# Editing an antibody Fv against the PH domain of glycosyltransferase 52

The target is the PH domain of UDP-sugar-dependent glycosyltransferase 52 from Dictyostelium discoideum.

Target sequence: DYVLENYLYKKGDFFWKKYWFVLTPDSISWYKSSILKETHYPNGTILLSKIVTVDKLDPEETGKPFCLQIMTNTSIHLIQLDTEPQLEHWYHEINRMQK

Starting Fv, numbered sequentially along each chain: VH: QITLKESGPTLVKPTQTLTLTCTVSGFEYYVNVVNWIRQPPGKALEWLGVILNKNLKFYNAAFMSRLTITKDNSKNQVVLTMNNMDPVDTATYYCARDTVRSGRIITAYWGQGTLVTVSS VL: DIQMTQSPSSLSASVGDRVTITCKASQDISKYLAWYQQKPGKAPKLLIYDASKRYTGVPDRFSGSGYGTDFTFTISSLQPEDIATYFCQQLYTFPYTFGQGTKLEIK

Predicted starting complex, target first:
């Protein structure tokens, strides 16, 4: 039912926070922890059909490596992967499912 | 502290091309999204378009045929070019930068505006 | 394009009055609406986003409410420095359209 899931960091207004992210063919959702996925509504959800752009951002832009920016008409989300291969994997899968 | 400043003020003759430069300073956050917005005297604000990271652009369809927005990151500048100016294009032009609060796009940082007058 | 219609176009009120301005969208925009204050010769200043959230540094007397198509902006007790034109803007979809504005004056 899901394509990818992992703990990732997401930029809040002031701090990066860790969330359990779940990518499905329809959406990207995040939860406080992987356990809460089973019993709770997600803290947030991005419908893939609403994505305007997905961009890999350079460390100079964010101050951190391996960052992915996801923009919809109403929102911008910045997430950080642990490694370059993870960044490429999530970037590739999100873009593949938009085609 | 994020600041934006438009070049000008500018006097342009009908049919000529307008070029405005927005210089952005003091920012180092991931949201690198700059809008151009204008306000004809005594009238509502009009959103012209936006330029994003990686030079992706969206234009208001009403202006799309004569509007170009470009970005020069080495100079921290965003440039508006509008062809075939007409007296009805007389307005104060603003560049404005988005930021994010709780995931939502908000247009919080505005330049002071620059008057563009189109007349013979 | 989504049309944003404000009411009233102008308004006179006394210091201390409660002031209410409305904004109507031509289609459902959920909560994606902002309110701005603009003083003569100045750029707009963001007051409210997401229909009801005050931006940083905005006094408590400014508030907003609404969802869908009908939105309300309120100044609970008008102050002399609140003389300005007030605009709504939808941020639901491009182009991000603005209301025509409400000019607020002190009696």
């Amino acid at each position: 039912d899901y394509v990818l899931e992992n703990y990732l960091y997401k930029k809040g207004d002031f701090f990066w926070k860790k969330y359990w992210f779940v990518l499905t063919p329809d959406s990207i959702s995040w939860y406080k922890s992987s356990i809460l996925k089973e019993t709770h509504y997600p803290n947030g959800t991005i419908l893939l059909s609403k994505i305007v752009t997905v961009d890999k951002l350079d460390p100079e832009e964010t101050g951190k490596p391996f960052c992915l920016q996801i923009m919809t008409n109403t929102s911008i989300h910045l997430i950080q992967l642990d490694t370059e291969p993870q960044l490429e994997h999530w970037y590739h899968e999100i873009n593949r499912m938009q085609k | 502290q994020i600041t934006l400043k438009e070049s000008g003020p500018t006097l342009v003759k009908p049919t000529q091309t307008l070029t405005l430069t927005c210089t952005v300073s003091g920012f180092e956050y991931y949201v690198n999204v700059v809008n151009w917005i204008r306000q004809p005297p005594g009238k509502a604000l009009e959103w012209l378009g936006v330029i994003l990271n990686k030079n992706l652009k969206f234009y208001n369809a009403a202006f799309m045929s004569r509007l170009t927005i470009t970005k020069d990151n080495s100079k921290n500048q965003v440039v508006l070019t509008m062809n075939n100016m007409d007296p009805v294009d007389t307005a104060t032009y603003y560049c404005a930068r988005d930021t994010v609060r709780s995931g939502r796009i908000i247009t919080a940082y505005w330049g002071q505006g620059t008057l563009v007058t189109v007349s013979s | 394009d989504i049309q944003m219609t404000q009411s009233p176009s102008s308004l006179s009120a006394s210091v201390g009055d409660r002031v209410t301005i409305t904004c109507k969208a031509s289609q459902d925009i959920s909560k994606y609406l902002a309110w701005y204050q603009q003083k003569p010769g100045k750029a707009p200043k963001l007051l409210i986003y997401d229909a009801s959230k005050r931006y940083t540094g905005v006094p408590d007397r400014f508030s907003g409410s609404g969802y869908g198509t009908d939105f309300t902006f309120t100044i609970s007790s008008l102050q002399p420095e609140d003389i300005a034109t007030y605009f709504c803007q939808q941020l639901y979809t491009f182009p991000y359209t603005f209301g025509q504005g409400t000019k607020l004056e002190i009696k």

Nothing here comes from an assay: the structures and all effects on binding are a model's predictions.

## Trial 1: VH S102K

Does VH S102K weaken the interaction between the binder and the target?

Prediction: Yes, it weakens the interaction. In the parent, meaning the best design so far, VH S102 in CDR-H3 makes a backbone hydrogen bond to target D13. With lysine there, the complex cannot be placed reliably, so the cause stays unclear. The starting design remains the parent.

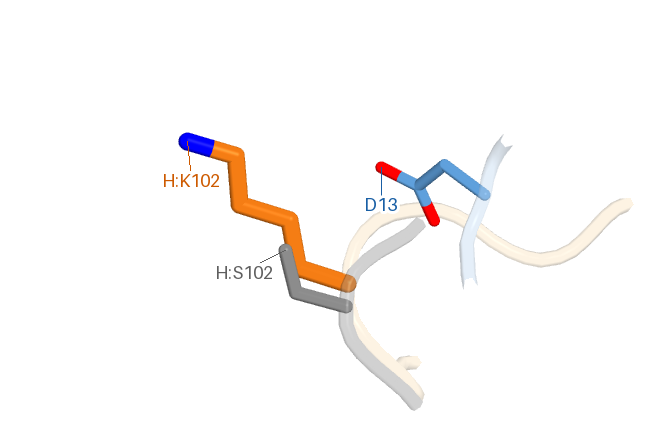
VH S102K beside target D13, with the old side chain in gray, the new one in orange and the target in blue. Each close-up shows one of several predicted models, with close polar atoms joined by dashes; a bond that most other predictions lack is treated as absent in the text.

## Trial 2: VH Y30M

Does the VH Y30M variant still hold onto the target as well as before?

Prediction: No, it holds on less well. VH Y30 in CDR-H1 rests against target I76 and L78, two hydrophobic strand residues. The methionine variant yields no trustworthy structure, but a broad, rigid ring plausibly covers this patch better than a flexible chain. Tyrosine stays.

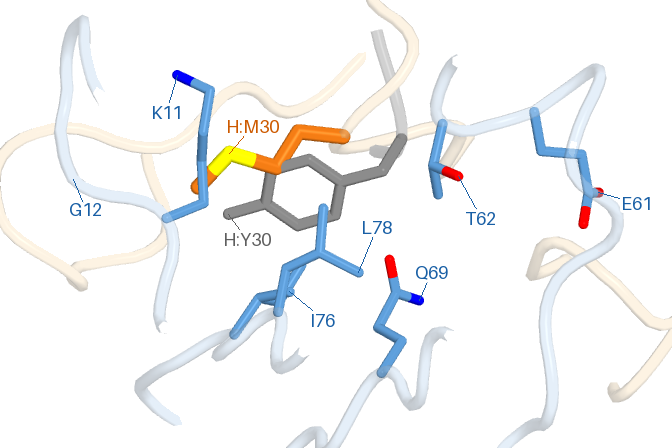
VH Y30M, with target residues including Q69, I76 and L78.

## Trial 3: VH V31T, S102R and I105L

Up, down or flat: how do VH V31T, S102R and I105L together affect binding?

Prediction: Flat. In CDR-H1, VH T31 gives up valine's contact with target I76, and VH Y30 also leaves that residue. In CDR-H3, VH R102 keeps the backbone hydrogen bond to target D13. VH L105 still meets target I76 and adds M71, but loses isoleucine's backbone bond with target T74 and its packing against T74 and S75. Gains and losses may cancel, and none of the edits is kept.

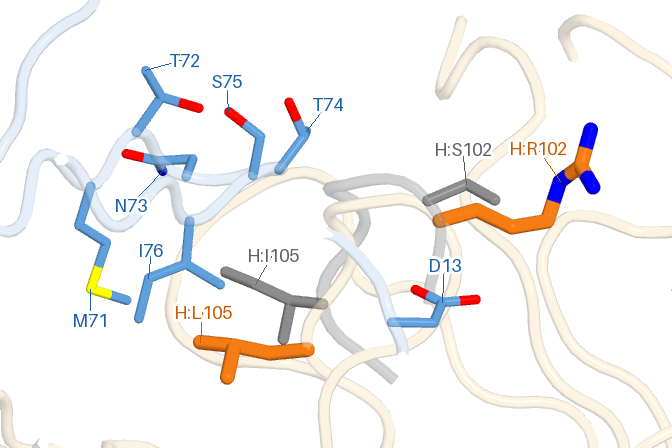
VH I105L and S102R, with target D13 and the stretch from M71 to I76.

## Trial 4: VH R104S

Does VH R104S give the target a stronger partner than the parent?

Prediction: Yes, a much stronger partner. VH R104 in CDR-H3 only grazes target T74 and S75, and serine merely brushes T74. Elsewhere, VH V31 gains packing against target L57 and a backbone hydrogen bond to target Q69, while VH G103 loses its backbone bond with target I76. Removing a bulky, charged side chain that makes little contact may let the loops settle more comfortably. This variant becomes the parent.

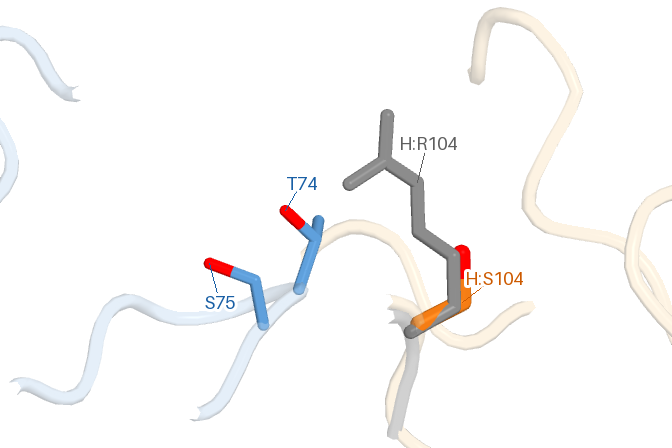
VH R104S beside target T74 and S75.

## Trial 5: VH I105V

For binding to the target, is VH I105V an upgrade or a downgrade?

Prediction: A large downgrade. Like isoleucine, valine lies against target T74, S75 and I76 and pairs its backbone with T74. The differences appear farther away: VH Y29, Y30 and V31 lose contact with target K11, I76 and L57 respectively, although VH N53 gains a hydrogen bond to target Q69. A side chain one carbon smaller may alter how the whole Fv sits. The parent keeps isoleucine.

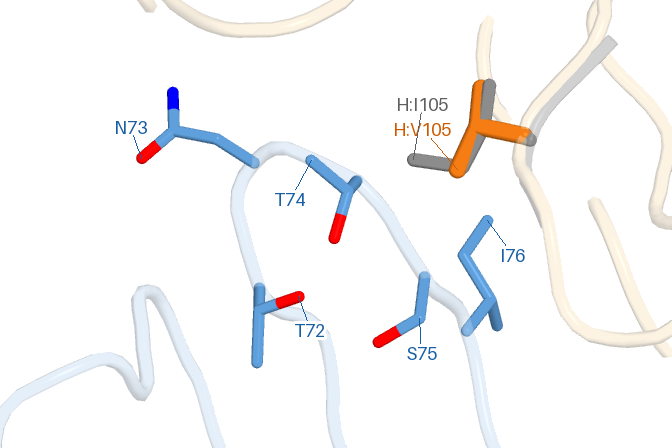
VH I105V, with target residues T72 through I76.

## Trial 6: VH F27L

What happens to binding if we go with VH F27L?

Prediction: Binding gets weaker. VH F27 in CDR-H1 skims target E61 and T62 on a helix, whereas leucine makes no lasting contact. VH N53 and K54 gain hydrogen bonds to target Q69 and the target K56 backbone, but VH V31 loses its bond to Q69. The ring may matter more for shaping its loop than for touching the target. The edit is dropped.

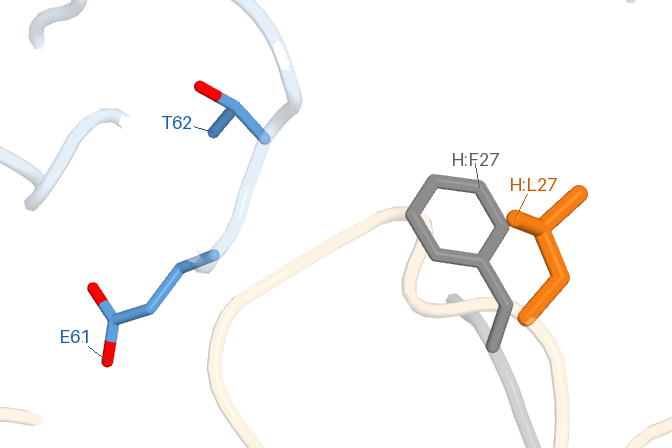
VH F27L near target E61 and T62.

## Trial 7: VH Y29R and K54R, VL Y96R

Do VH Y29R, VH K54R and VL Y96R together weaken the interaction?

Prediction: No, the interaction is essentially unaffected. VH Y29 lies against target K11 and W16; arginine instead meets target E61 and hydrogen-bonds to the E60 backbone. In CDR-H2, VH R54 bonds to the target K56 backbone, where lysine has no stable contact. In CDR-L3, VL R96 loses tyrosine's bond to the target N73 backbone. The contacts of VH Y30 and V31 also shift. The exchanges appear to balance, and the parent stands.

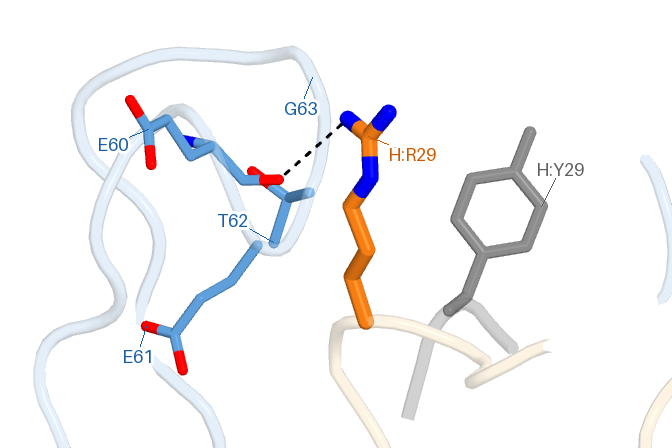
VH Y29R near target E60 through G63, with the old binder laid onto the new pose.

## Trial 8: VH K54T

Does the VH K54T variant hold onto the target as well as the parent does?

Prediction: No, its hold is weaker. Threonine settles against target D55, where the parent's lysine has no consistent partner, and VH N53 gains hydrogen bonds to target E61 and Q69. However, VH V31 loses its contacts with target L57 and Q69. The new CDR-H2 contacts may not repay that loss in CDR-H1, and the edit is set aside.

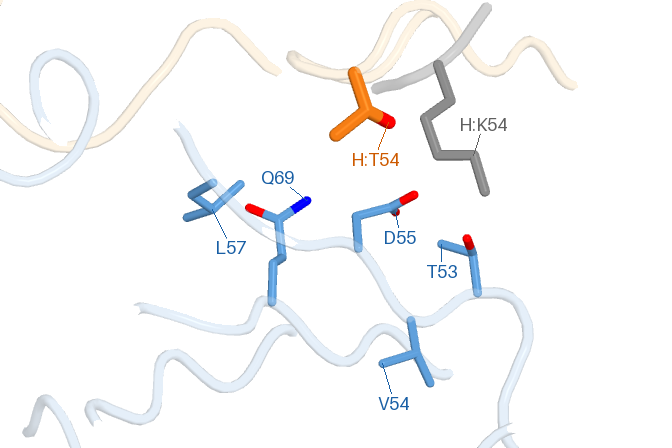
VH K54T, with target residues including D55, L57 and Q69.

## Trial 9: VH F27N

Up, down or flat: how does VH F27N affect binding?

Prediction: Down. Asparagine loses the ring's light touch on target E61 and T62, and VH Y29, Y30 and V31 come away from target K11, I76 and L57 respectively. Both a hydrophobic and a polar replacement fare worse, which suggests that phenylalanine's size and shape support CDR-H1. VH F27 stays.

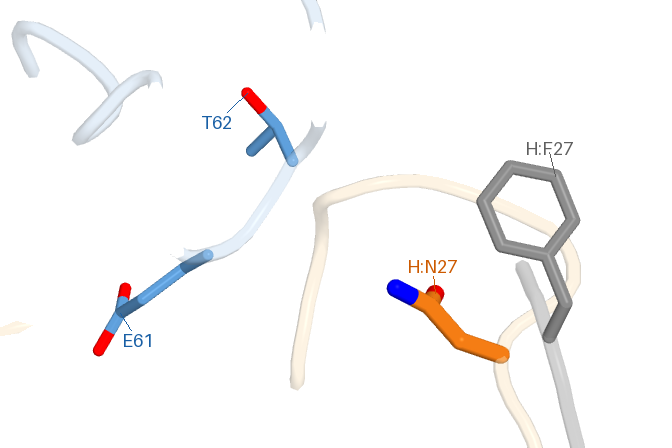
VH F27N near target E61 and T62.

## Trial 10: VH K54Y

Could VH K54Y give the target a stronger partner than the parent?

Prediction: No, a weaker one. Neither the parent's lysine nor the new tyrosine engages the target steadily, and nothing changes elsewhere, so the contacts do not explain the result. Losing a positive charge near acidic target D55 and E61 is one possible cost. The parent is unchanged.

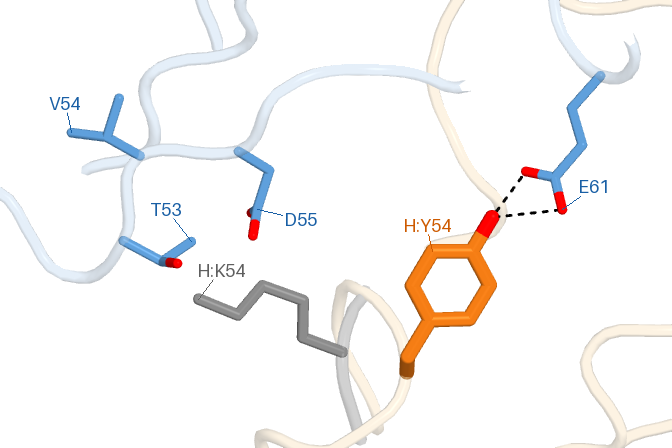
VH K54Y, with target T53, V54, D55 and E61.

## Trial 11: VL Y32I

Is VL Y32I an upgrade or a downgrade for binding?

Prediction: A severe downgrade. VL Y32 in CDR-L1 leans on target T74, the loop residue that VH I105 also holds. The isoleucine variant has no dependable docked arrangement, so its contacts are unknown. A shorter, branched side chain may fail to reach as far as the ring. Tyrosine is retained.

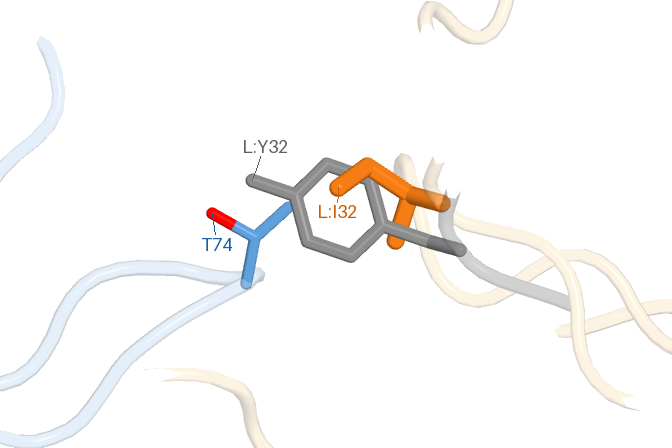
VL Y32I beside target T74.

## Trial 12: VH Y29R, L52I and K54R

What happens to binding with VH Y29R, L52I and K54R combined?

Prediction: Binding gets much weaker. VH R29 trades tyrosine's contacts with target K11 and W16 for T62. VH I52 in CDR-H2 meets target M71 as leucine does, and VH R54 finds no steady partner. VH Y30 exchanges target I76 for K11, while VH V31 loses target L57 and Q69. Both arginines appear in the neutral trial 7, so suspicion falls on isoleucine's different branching, though that edit is not isolated. The set is discarded.

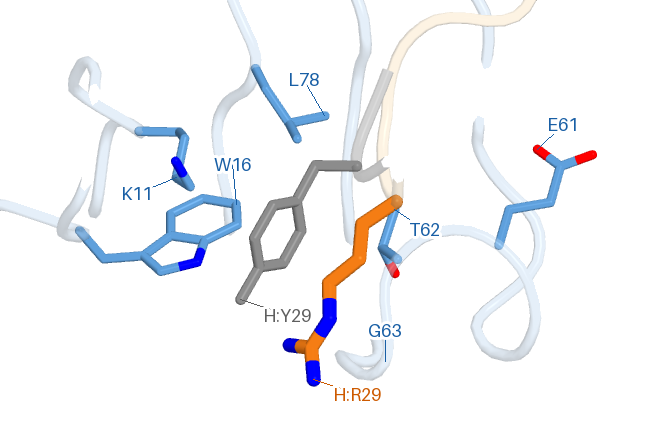
VH Y29R, with target residues including K11, W16, E61 and T62.

## Trial 13: VH G103D

Does VH G103D weaken the interaction with the target?

Prediction: No, the interaction tightens. VH G103 in CDR-H3 makes only glancing contact with target D13 and T74 through H77. Aspartate forms a salt bridge with target K10, rests against target H77 and restores the backbone pairing with target I76. VH I105 also gains contact with target M71. Placing a negative charge opposite the lysine probably anchors the loop along the strand. This variant becomes the parent.

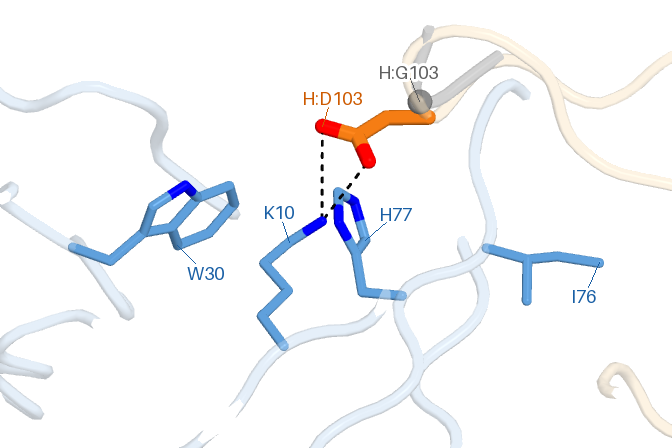
VH G103D, with target K10, W30, I76 and H77.

## Trial 14: VH R101I and D103Q, VL F94M

With VH R101I, VH D103Q and VL F94M, does the binder still hold on as well as before?

Prediction: No, it holds on far less well. Neutral VH Q103 keeps the contacts with target I76 and H77 but loses the salt bridge to target K10. VH I101, like arginine, only brushes target D13, while VL M94 turns a faint contact with target N73 into a backbone hydrogen bond. VH N53 gains contacts as VH Y29 and V31 lose some. The missing salt bridge is a likely contributor, but the edits cannot be separated. None is kept.

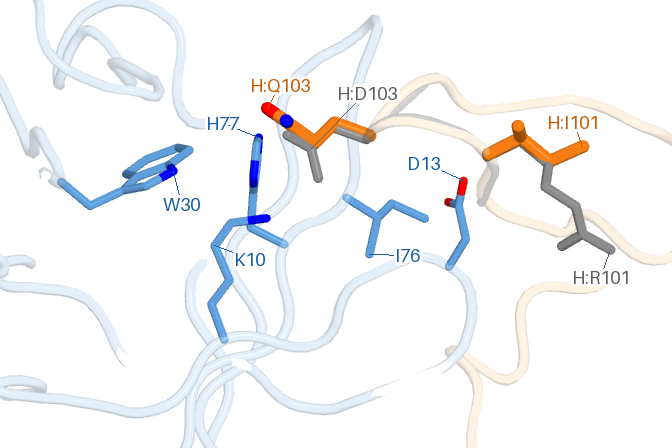
VH D103Q and R101I, with target K10, D13, W30, I76 and H77.

## Trial 15: VH Y29R, V34T and K54R

Up, down or flat: how do VH Y29R, V34T and K54R together affect binding?

Prediction: Up. Where lysine only skims target D55 and K56, VH R54 lies against D55, hydrogen-bonds to the K56 backbone and forms a salt bridge with target E61. VH R29 gives up tyrosine's contacts with target K11 and L78, and VH position 34 has no stable contact before or after. VH N53 gains a bond to target Q69, while VH Y30 loses target I76 and VH V31 loses target L57 and Q69.

Arginine suits this acidic patch, yet the same two arginines bring no gain in trials 7 and 12. VH T34 may help indirectly, but the credit belongs to the combination, which becomes the parent.

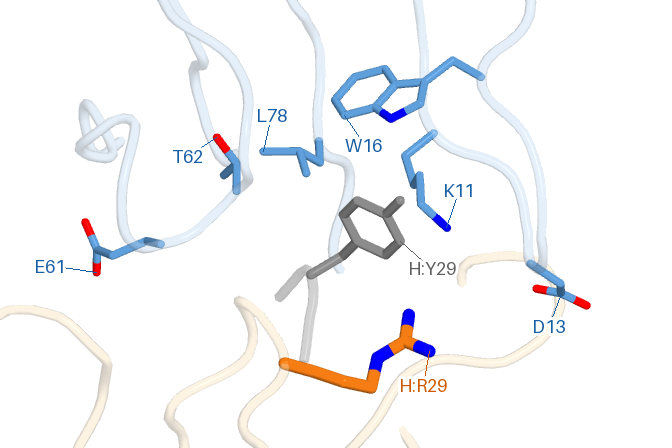
VH Y29R, with target residues including K11, W16, E61 and L78.

## Trial 16: VL L91Y

Does VL L91Y offer the target a stronger partner than the parent?

Prediction: No, a far weaker one. Leucine and tyrosine at this CDR-L3 position both sit at the fringe of target N73 and T74, so the contacts offer no explanation. The larger ring might crowd neighboring binder loops. Leucine stays.

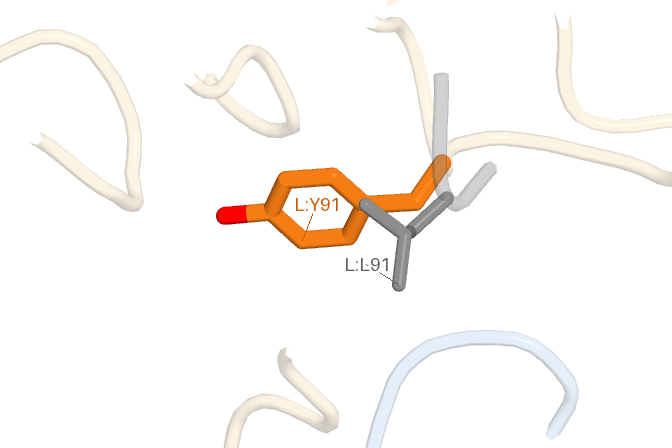
VL L91Y, with no target residue close enough to be drawn.

## Trial 17: VH Y30L and D103W, VL Y96T

Is the combination of VH Y30L, VH D103W and VL Y96T an upgrade or a downgrade for binding?

Prediction: A large downgrade. In the parent, VH Y30 covers target L78, VH D103 engages target K10, I76 and H77, and VL Y96 bonds to the target N73 backbone. The variant cannot be positioned with confidence. Tryptophan cannot form the salt bridge, and the smaller replacements may fall short of the tyrosines' partners, but no single edit can be blamed. The parent stands.

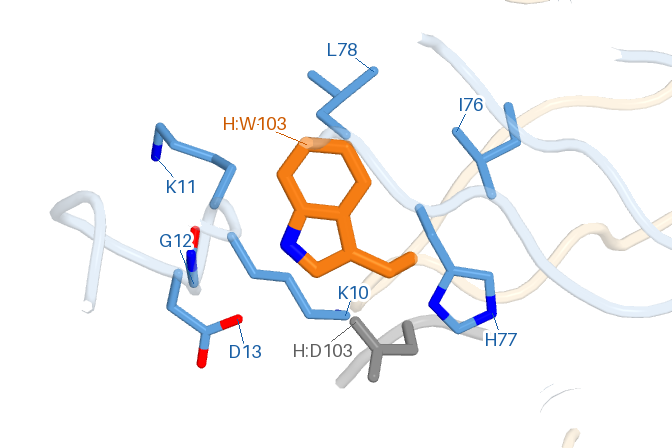
VH D103W, with target residues including K10, D13, I76 and H77.

## The design with VH Y29R, V34T, K54R, G103D and R104S

The best design overall comes from trial 15 and also carries the edits of trials 4 and 13, with VL unchanged. It is predicted to bind far better than the starting Fv, and its interface is modelled with confidence.

Final sequence: VH: QITLKESGPTLVKPTQTLTLTCTVSGFERYVNVTNWIRQPPGKALEWLGVILNRNLKFYNAAFMSRLTITKDNSKNQVVLTMNNMDPVDTATYYCARDTVRSDSIITAYWGQGTLVTVSS VL: DIQMTQSPSSLSASVGDRVTITCKASQDISKYLAWYQQKPGKAPKLLIYDASKRYTGVPDRFSGSGYGTDFTFTISSLQPEDIATYFCQQLYTFPYTFGQGTKLEIK

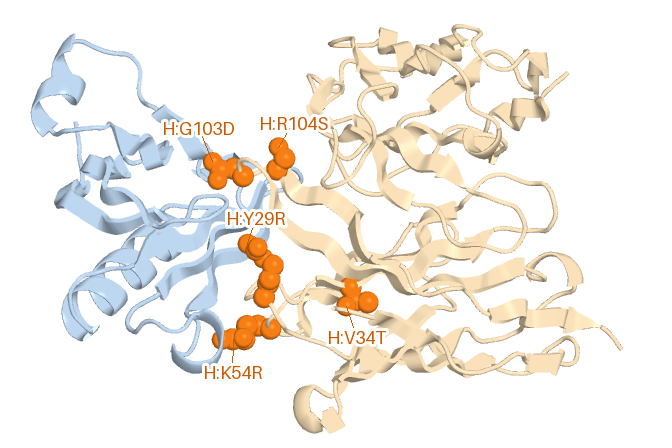
The whole final complex, with the target in pale blue, the binder in pale orange and the side chains that differ from the start as orange spheres.

## What this target wants from a binder

The predictions favor a binder centered on the target segment from M71 to L78. In CDR-H3, VH D103 and I105 pair their backbones with it, the first adding a negative charge for target K10 and the second a hydrophobic side chain larger than valine. Between them, a small serine at VH 104 is much preferred to arginine.

Around that center, the models favor hydrophobic cover: VH Y30 on target L78, VH V31 and V100 on target I76, VH L52 on target M71 and VH F58 on target V52. Aromatic VL Y32, F94 and Y96 hold the target loop at N73 and T74. VH N53 and S102 add hydrogen bonds to target Q69 and D13, and arginine at VH 54 reaches acidic target D55 and E61 when accompanied by VH R29 and T34.

The predictions argue against replacing the rings at VH 27, VH 30 and VL 32, shortening VH I105, enlarging VL L91, or putting threonine or tyrosine at VH 54. Less directly, they also discourage changing VH L52 or removing the charge at VH 103.